The target is a DUF3060 domain-containing protein from Mycobacteriaceae.

Target sequence: MPPGSTFSVSGTHKQVAVYCDECSVNVSGVSNTVEILGNCDTLTVSGVENAVTVDTAVKIGVSGFDNRVTYHSGEPDVSKSGNNNTVQQG

Starting minibinder sequence: NSDDEVAKIAFGGLEIAAEILLSKLETALKNKASDDEVDRILESLFGHAAVAQNAVKKSGNKKIIKEFEKFQEELKQRIKAIYEANQ

Predicted structure:
């Protein structure tokens, strides 16, 4: 992905892998699995039971229910709303 | 008290917004609307939910909190049903 690009994953039961270099990624819907390789600027996850991994991110926002986000390194600014959402380093 | 009343108003606002926005979500998915349109509907829905959650937590009222948690679970199941029906 070119730097500064915005990429969106939407729907249900999608399985997507993307390469990110200072991009923004939006994930929305239900039960999507997204692997983001590289350094994300802003990651937004909205919906239910989405699972997202990213190497690093500057900002991570999660809204909805039962979403799980894992970042491998860095100190992202995290915001969560809804219920049973997890953002953790792994 | 005023925290309880703020919580009840925000919760009621979410209940009203959810009926409207879930209907819009269902229509949008059925009509294969753009990702941007679906994202705006979800953003609005979860924005209302966030406002209500913050107000309900601030109230500290166990009855209101339990009712809100039940509503959030119902909202979750309705969202899932809408997506599953349109996959």
């Amino acid at each position: 992905m070119p730097p500064g690009s915005t990429f969106s994953v939407s729907g249900t039961h999608k399985q997507v892998a993307v390469y990110c270099d200072e991009c923004s990624v939006n994930v929305s819907g239900v039960s999507n699995t997204v692997e983001i390789l590289g350094n994300c600027d802003t990651l937004t996850v909205s919906g239910v039971e989405n699972a997202v991994t990213v190497d690093t991110a500057v900002k991570i926002g999660v809204s909805g229910f039962d979403n799980r986000v894992t970042y491998h390194s860095g100190e992202p600014d995290v915001s969560k709303s809804g219920n049973n959402n997890t953002v953790q380093q792994g | 008290n005023s925290d309880d009343e703020v919580a009840k108003i925000a919760f009621g606002g979410l209940e009203i917004a959810a009926e409207i926005l879930l209907s819009k979500l269902e229509t949008a998915l059925k009509n294969k609307a753009s990702d941007d349109e679906v994202d705006r509907i979800l953003e609005s829905l979860f924005g209302h939910a966030a406002v209500a959650q913050n107000a309900v937590k601030k109230s500290g009222n166990k009855k209101i909190i339990k009712e809100f948690e039940k509503f959030q679970e119902e909202l979750k199941q309705r969202i899932k049903a809408i997506y599953e029906a349109n996959q």

All structures and outcomes here are computed rather than measured, with each effect reflecting how a prediction model rates the interface.

What happens when Y83F removes a hydroxyl from helix 3 of the binder? The mutant ranks better than the starting design and becomes the template. Either ring rests against the target's Gly11, Thr12, Gly29 and Val30, so these loops seem to need only a flat aromatic face. On helix 2, the binder's Asp35 and Asp36 also gain contacts.

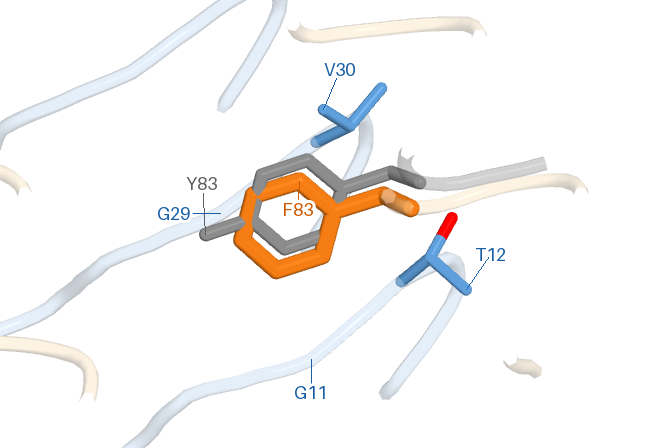
Y83F beside target Gly11, Thr12, Gly29 and Val30, with the old side chain gray, the new one orange and target residues blue. Here and below, any dashes link polar atoms that lie close in one sampled model; the text counts only contacts that most of the models share.

How does the template respond to D35L and F46Y on helix 2, together with L75D on helix 3? It ranks far worse, and the mutations are dropped. In the template, Asp35 hydrogen-bonds to target Ser10, while Phe46 and Leu75 both touch target Phe65. The mutant cannot be placed reliably, so its contacts are unknown. A charge beside that aromatic ring could be costly, but no single mutation can be blamed.

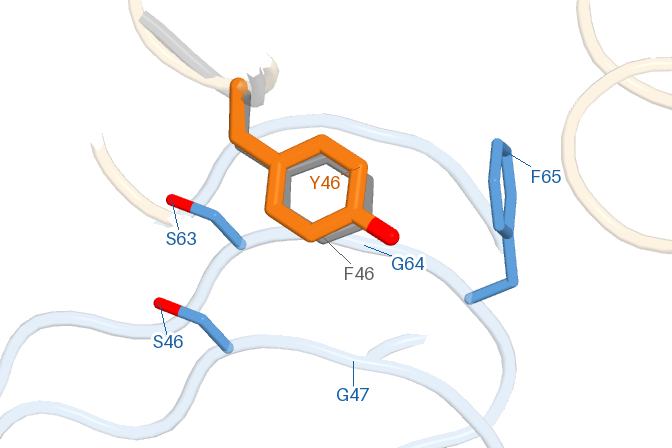
F46Y, overlaid on the template's pose, with target Ser46, Gly47, Ser63, Gly64 and Phe65.

What about combining D36S, K76W and F83Q? This mutant underperforms badly in silico and is set aside. It replaces an aspartate bonded to target Ser8, a lysine paired with target Asp66, and the ring covering target Gly11 and Gly29. Any of these losses might matter, and the modelled arrangement is too uncertain to show what the new side chains do.

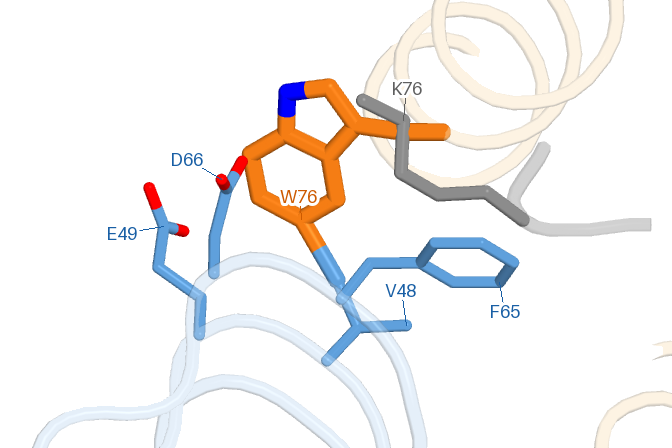
K76W with target Val48, Glu49, Phe65 and Asp66.

And if K76V is the only change? Predicted binding diminishes sharply, so the lysine stays. From helix 3, Lys76 lies along the target's Val48 and Phe65 and forms a salt bridge with its Asp66. Valine reaches only Phe65, and helix 2 loses contacts as well. The position appears to suit a long hydrocarbon stem with a positive tip.

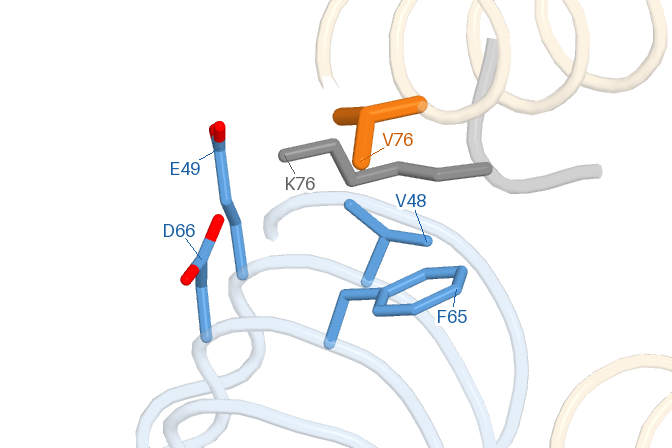
K76V with target Val48, Glu49, Phe65 and Asp66.

What does D36Y do on helix 2? The mutant outperforms the template in silico and takes its place. The aspartate's hydrogen bond to Ser8, on a target strand, gives way to a ring lying against that serine. Nearby, the binder's Asp35 now bonds to the backbone of target Ser10 instead of its side chain and forms a salt bridge with target Lys14. The benefit may therefore be partly indirect.

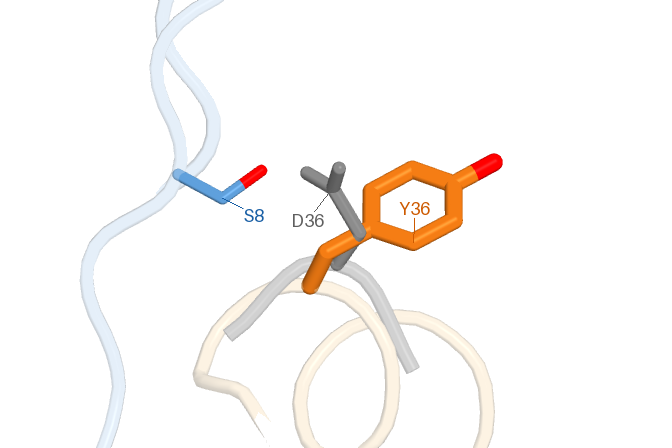
D36Y beside target Ser8.

Where do L42M, E43Q and F83Y together leave the design? It ranks about the same, and the template is kept. On helix 2, Met42 touches target Ser28 as leucine did, and Gln43 hydrogen-bonds to target Asn26, whereas glutamate only grazed target Ser46. The restored Tyr83 adds a bond to target Ser10. Gains and losses may cancel, or the new bonds may be worth little more than bonds to water.

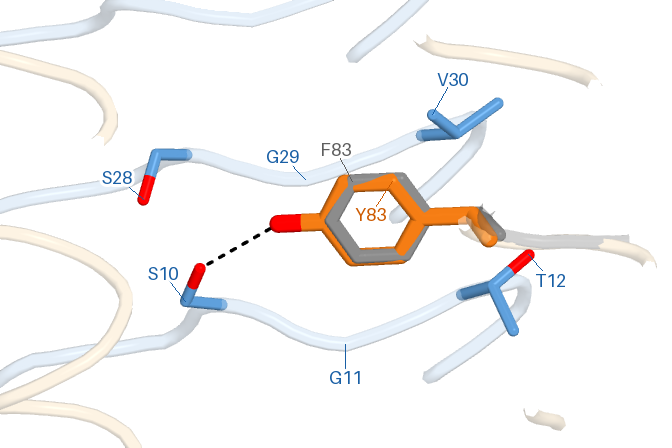
F83Y among target Ser10, Gly11, Thr12, Ser28, Gly29 and Val30.

What follows from D39S and Q53R on helix 2, with K80R on helix 3? The mutant ranks much worse and is discarded. Ser39 lacks the aspartate's hydrogen bond to target Ser28, and Arg53 lacks the glutamine's bond to the backbone of target Gly82. Arg80 preserves the salt bridge with target Glu49 but no longer lies against target Val48. The binder's Gln72 also loses its bond to target Asn83, leaving several possible causes.

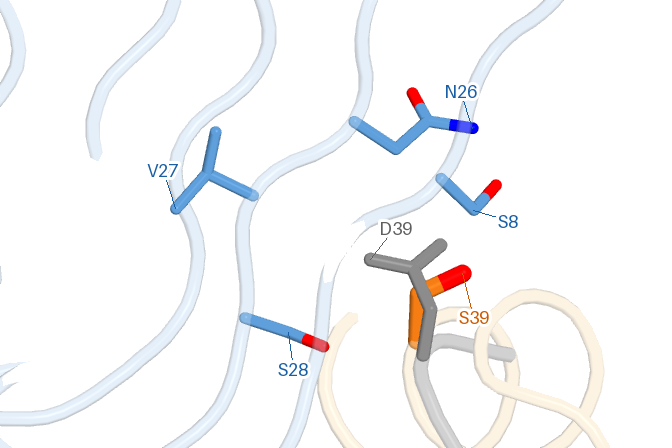
D39S with target Ser8, Asn26, Val27 and Ser28.

How does F46V, a smaller hydrophobic residue on helix 2, compare? It is predicted to diminish binding greatly, and phenylalanine is retained. The ring spans the target's Ser46, Gly47, Gly64 and Phe65, while valine meets only its Ser63 and Gly64. Contacts with target Val9 and Ser10 also fall away. Valine, short and branched close to the backbone, probably cannot fill the space above these small residues.

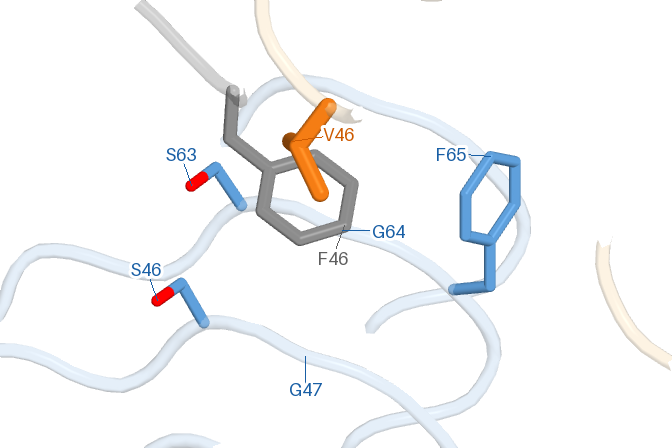
F46V with target Ser46, Gly47, Ser63, Gly64 and Phe65.

What if D39S comes with L75P and Q87G? The result is a far worse ranking, so none is carried forward. Ser39 again misses the bond to target Ser28, Pro75 gives up leucine's contact with target Phe65, and Gly87, at the binder's tail, only brushes target Thr12, where glutamine rested. Proline lacks the backbone NH that a helix uses and may distort helix 3, though its effect is not isolated.

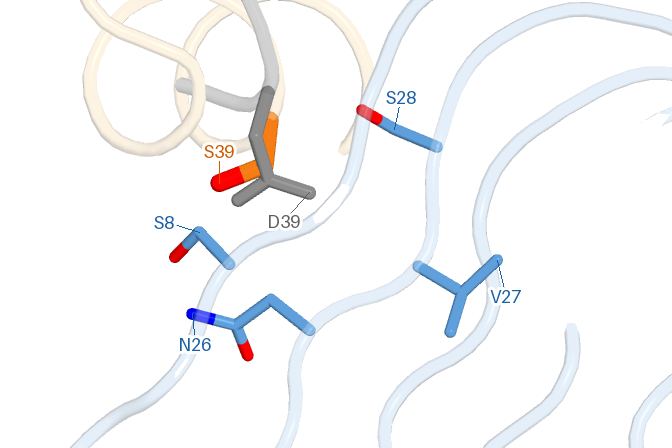
D39S near target Ser8, Asn26, Val27 and Ser28.

How do L42M and E43Q fare alongside E84Y? Together they are predicted to boost binding, and all three enter the template. Met42 keeps leucine's contact with target Ser28 and extends to target Ser46. Gln43, replacing a scarcely engaged glutamate, bonds to target Asn26 and touches target Thr44. On helix 3, Glu84 had no lasting partner, but Tyr84 lies against the target's Thr12, His13 and Val30 and hydrogen-bonds to the histidine. The tyrosine plausibly contributes, but the earlier mutant with L42M and E43Q also carried F83Y, so the credit cannot be divided.

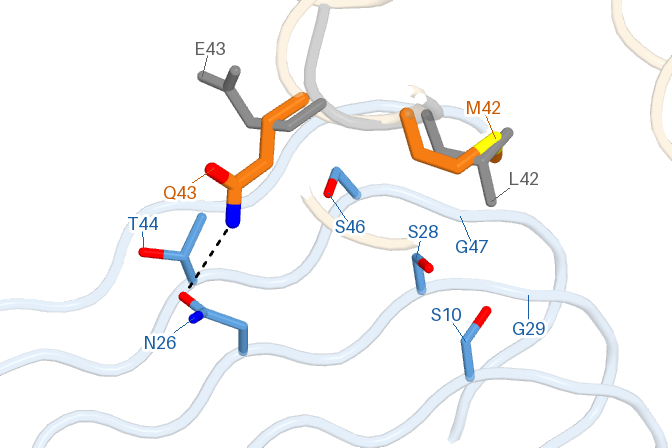
L42M and E43Q with target Asn26, Ser28, Thr44, Ser46 and their neighbours.

Does Q43L make a difference? The ranking hardly moves, and Gln43 stays. Leucine maintains the contact with target Thr44 but cannot hydrogen-bond to target Asn26. That bond seems dispensable, or else nonpolar contact makes up for it.

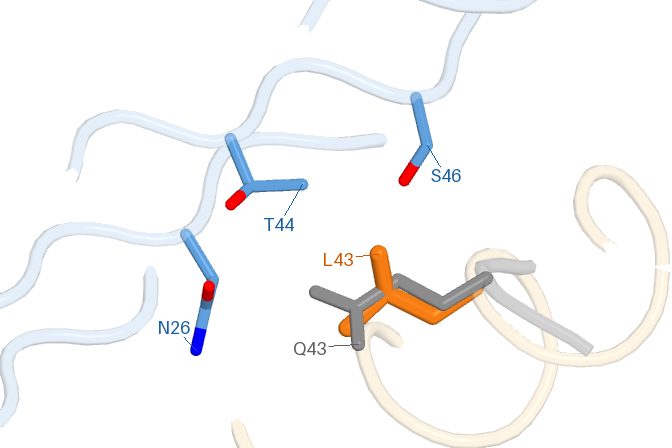
Q43L with target Asn26, Thr44 and Ser46.

What comes of Y36D, D39T and F46M, all on helix 2? Predicted binding is essentially unchanged, and so the template stands. Asp36 bonds to target Ser8, which tyrosine only skims in this template. Thr39 keeps a bond to the side chain of target Ser28 but loses the aspartate's bonds to the target backbone. Met46 covers the same target residues as phenylalanine, suggesting that a long, flexible chain can stand in for the ring, although opposing effects could be hidden here.

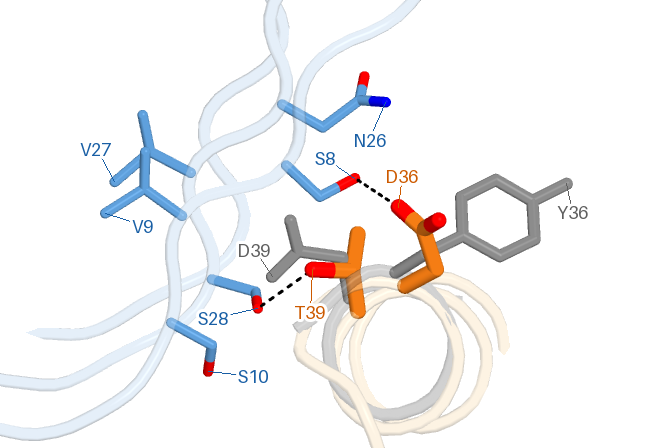
D39T and Y36D with target Ser8, Val9, Ser10, Asn26, Val27 and Ser28.

What is the effect of trimming a side chain with D39A? The mutant ranks about level with the template and is not adopted. Asp39 hydrogen-bonds to target Ser28 and the backbone of target Val9, while alanine retains only the contact with target Asn26. Perhaps those bonds only just repay the cost of stripping water from a charged group.

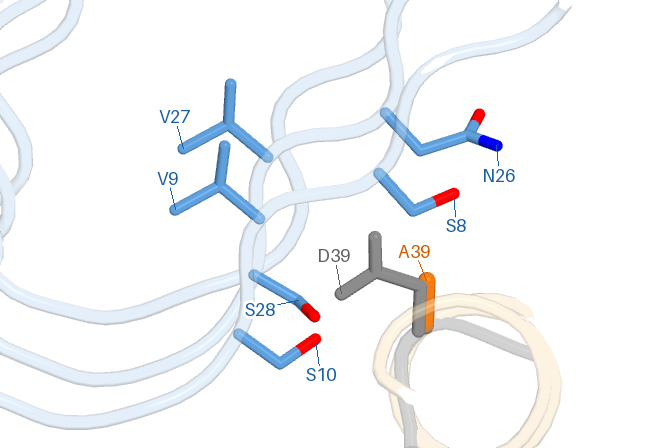
D39A with target Ser8, Val9, Ser10, Asn26, Val27 and Ser28.

How does V38Q, which puts an amide on helix 2, perform? It makes no appreciable difference in silico, and valine remains. Both residues touch target Ser10, and glutamine adds hydrogen bonds to that serine and to the backbone of target Gly11. The contacts alone do not explain why this brings no gain.

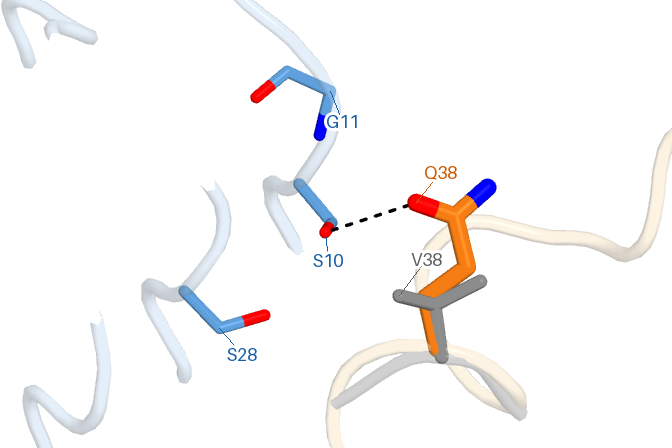
V38Q with target Ser10, Gly11 and Ser28.

What does D39S do by itself? Its ranking is much like that of the template, which keeps Asp39. Serine bonds to target Ser28 but gives up the bonds to the target backbone. This points toward the accompanying mutations as the trouble in the earlier D39S mutants, with the caution that those came from a different template, where serine made no such bond.

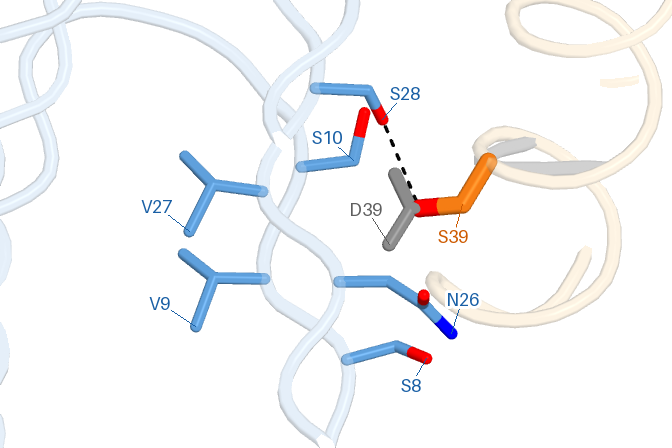
D39S with target Ser8, Val9, Ser10, Asn26, Val27 and Ser28.

Where does F46L rank? It comes out roughly even, and Phe46 is kept. Leucine still meets the target's Ser46, Ser63 and Gly64, though not its Phe65. Both leucine and methionine reach target Ser46, which valine missed in an earlier template, so reach may matter more here than aromatic character.

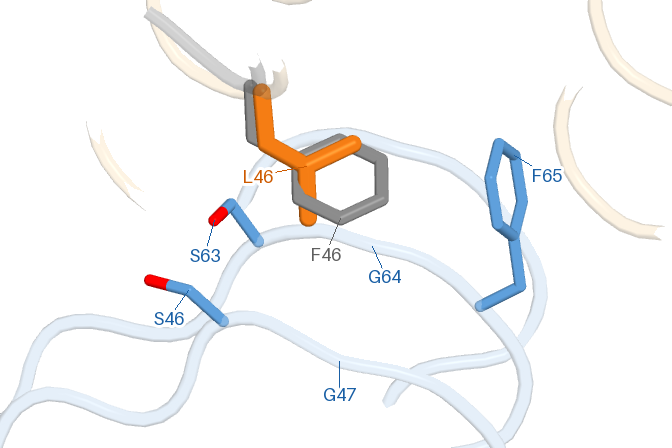
F46L with target Ser46, Gly47, Ser63, Gly64 and Phe65.

The best design overall carries D36Y, L42M, E43Q, Y83F and E84Y. It far outperforms the starting design in silico, and its interface is predicted with confidence.

Its sequence: NSDDEVAKIAFGGLEIAAEILLSKLETALKNKASDYEVDRIMQSLFGHAAVAQNAVKKSGNKKIIKEFEKFQEELKQRIKAIFYANQ

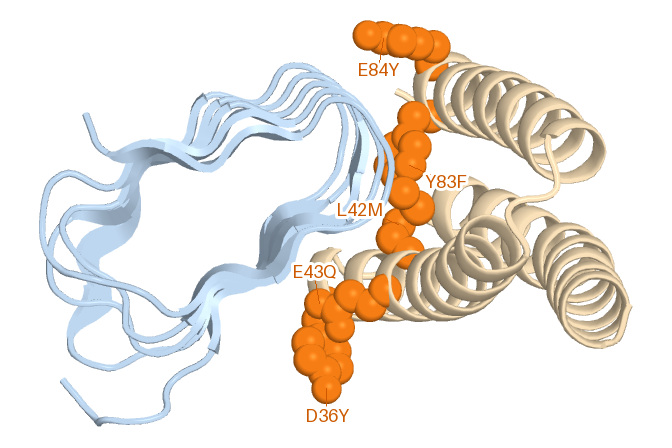
The whole final complex, with the target pale blue, the binder pale orange and the side chains that differ from the start as orange spheres.

So what does this target want from a binder? The predictions favor sizeable side chains laid over its glycine- and serine-rich surface. On binder helix 3, that means phenylalanine at 83 against target Gly11 and Gly29, and a long, positive lysine at 76 running past target Val48 and Phe65 to Asp66. Tyrosine at 84, beside target His13, is favored in company with the binder's Met42 and Gln43. On helix 2, position 46 calls for a hydrophobic residue with reach, such as phenylalanine, leucine or probably methionine. Tyrosine at 36 is favored as a single change, though it may not be essential.

Binder positions 38, 39 and 43 are more forgiving, and hydrogen bonds gained or lost there can leave predicted binding unchanged. The binder's Asp35, Gln53, Leu75, Lys80 and Gln87 are prudent to keep, although they change only within combinations that rank poorly. The predictions argue most clearly against valine at 46 or 76 and, less certainly, against a charge or a proline at 75 and the loss of the ring at 83.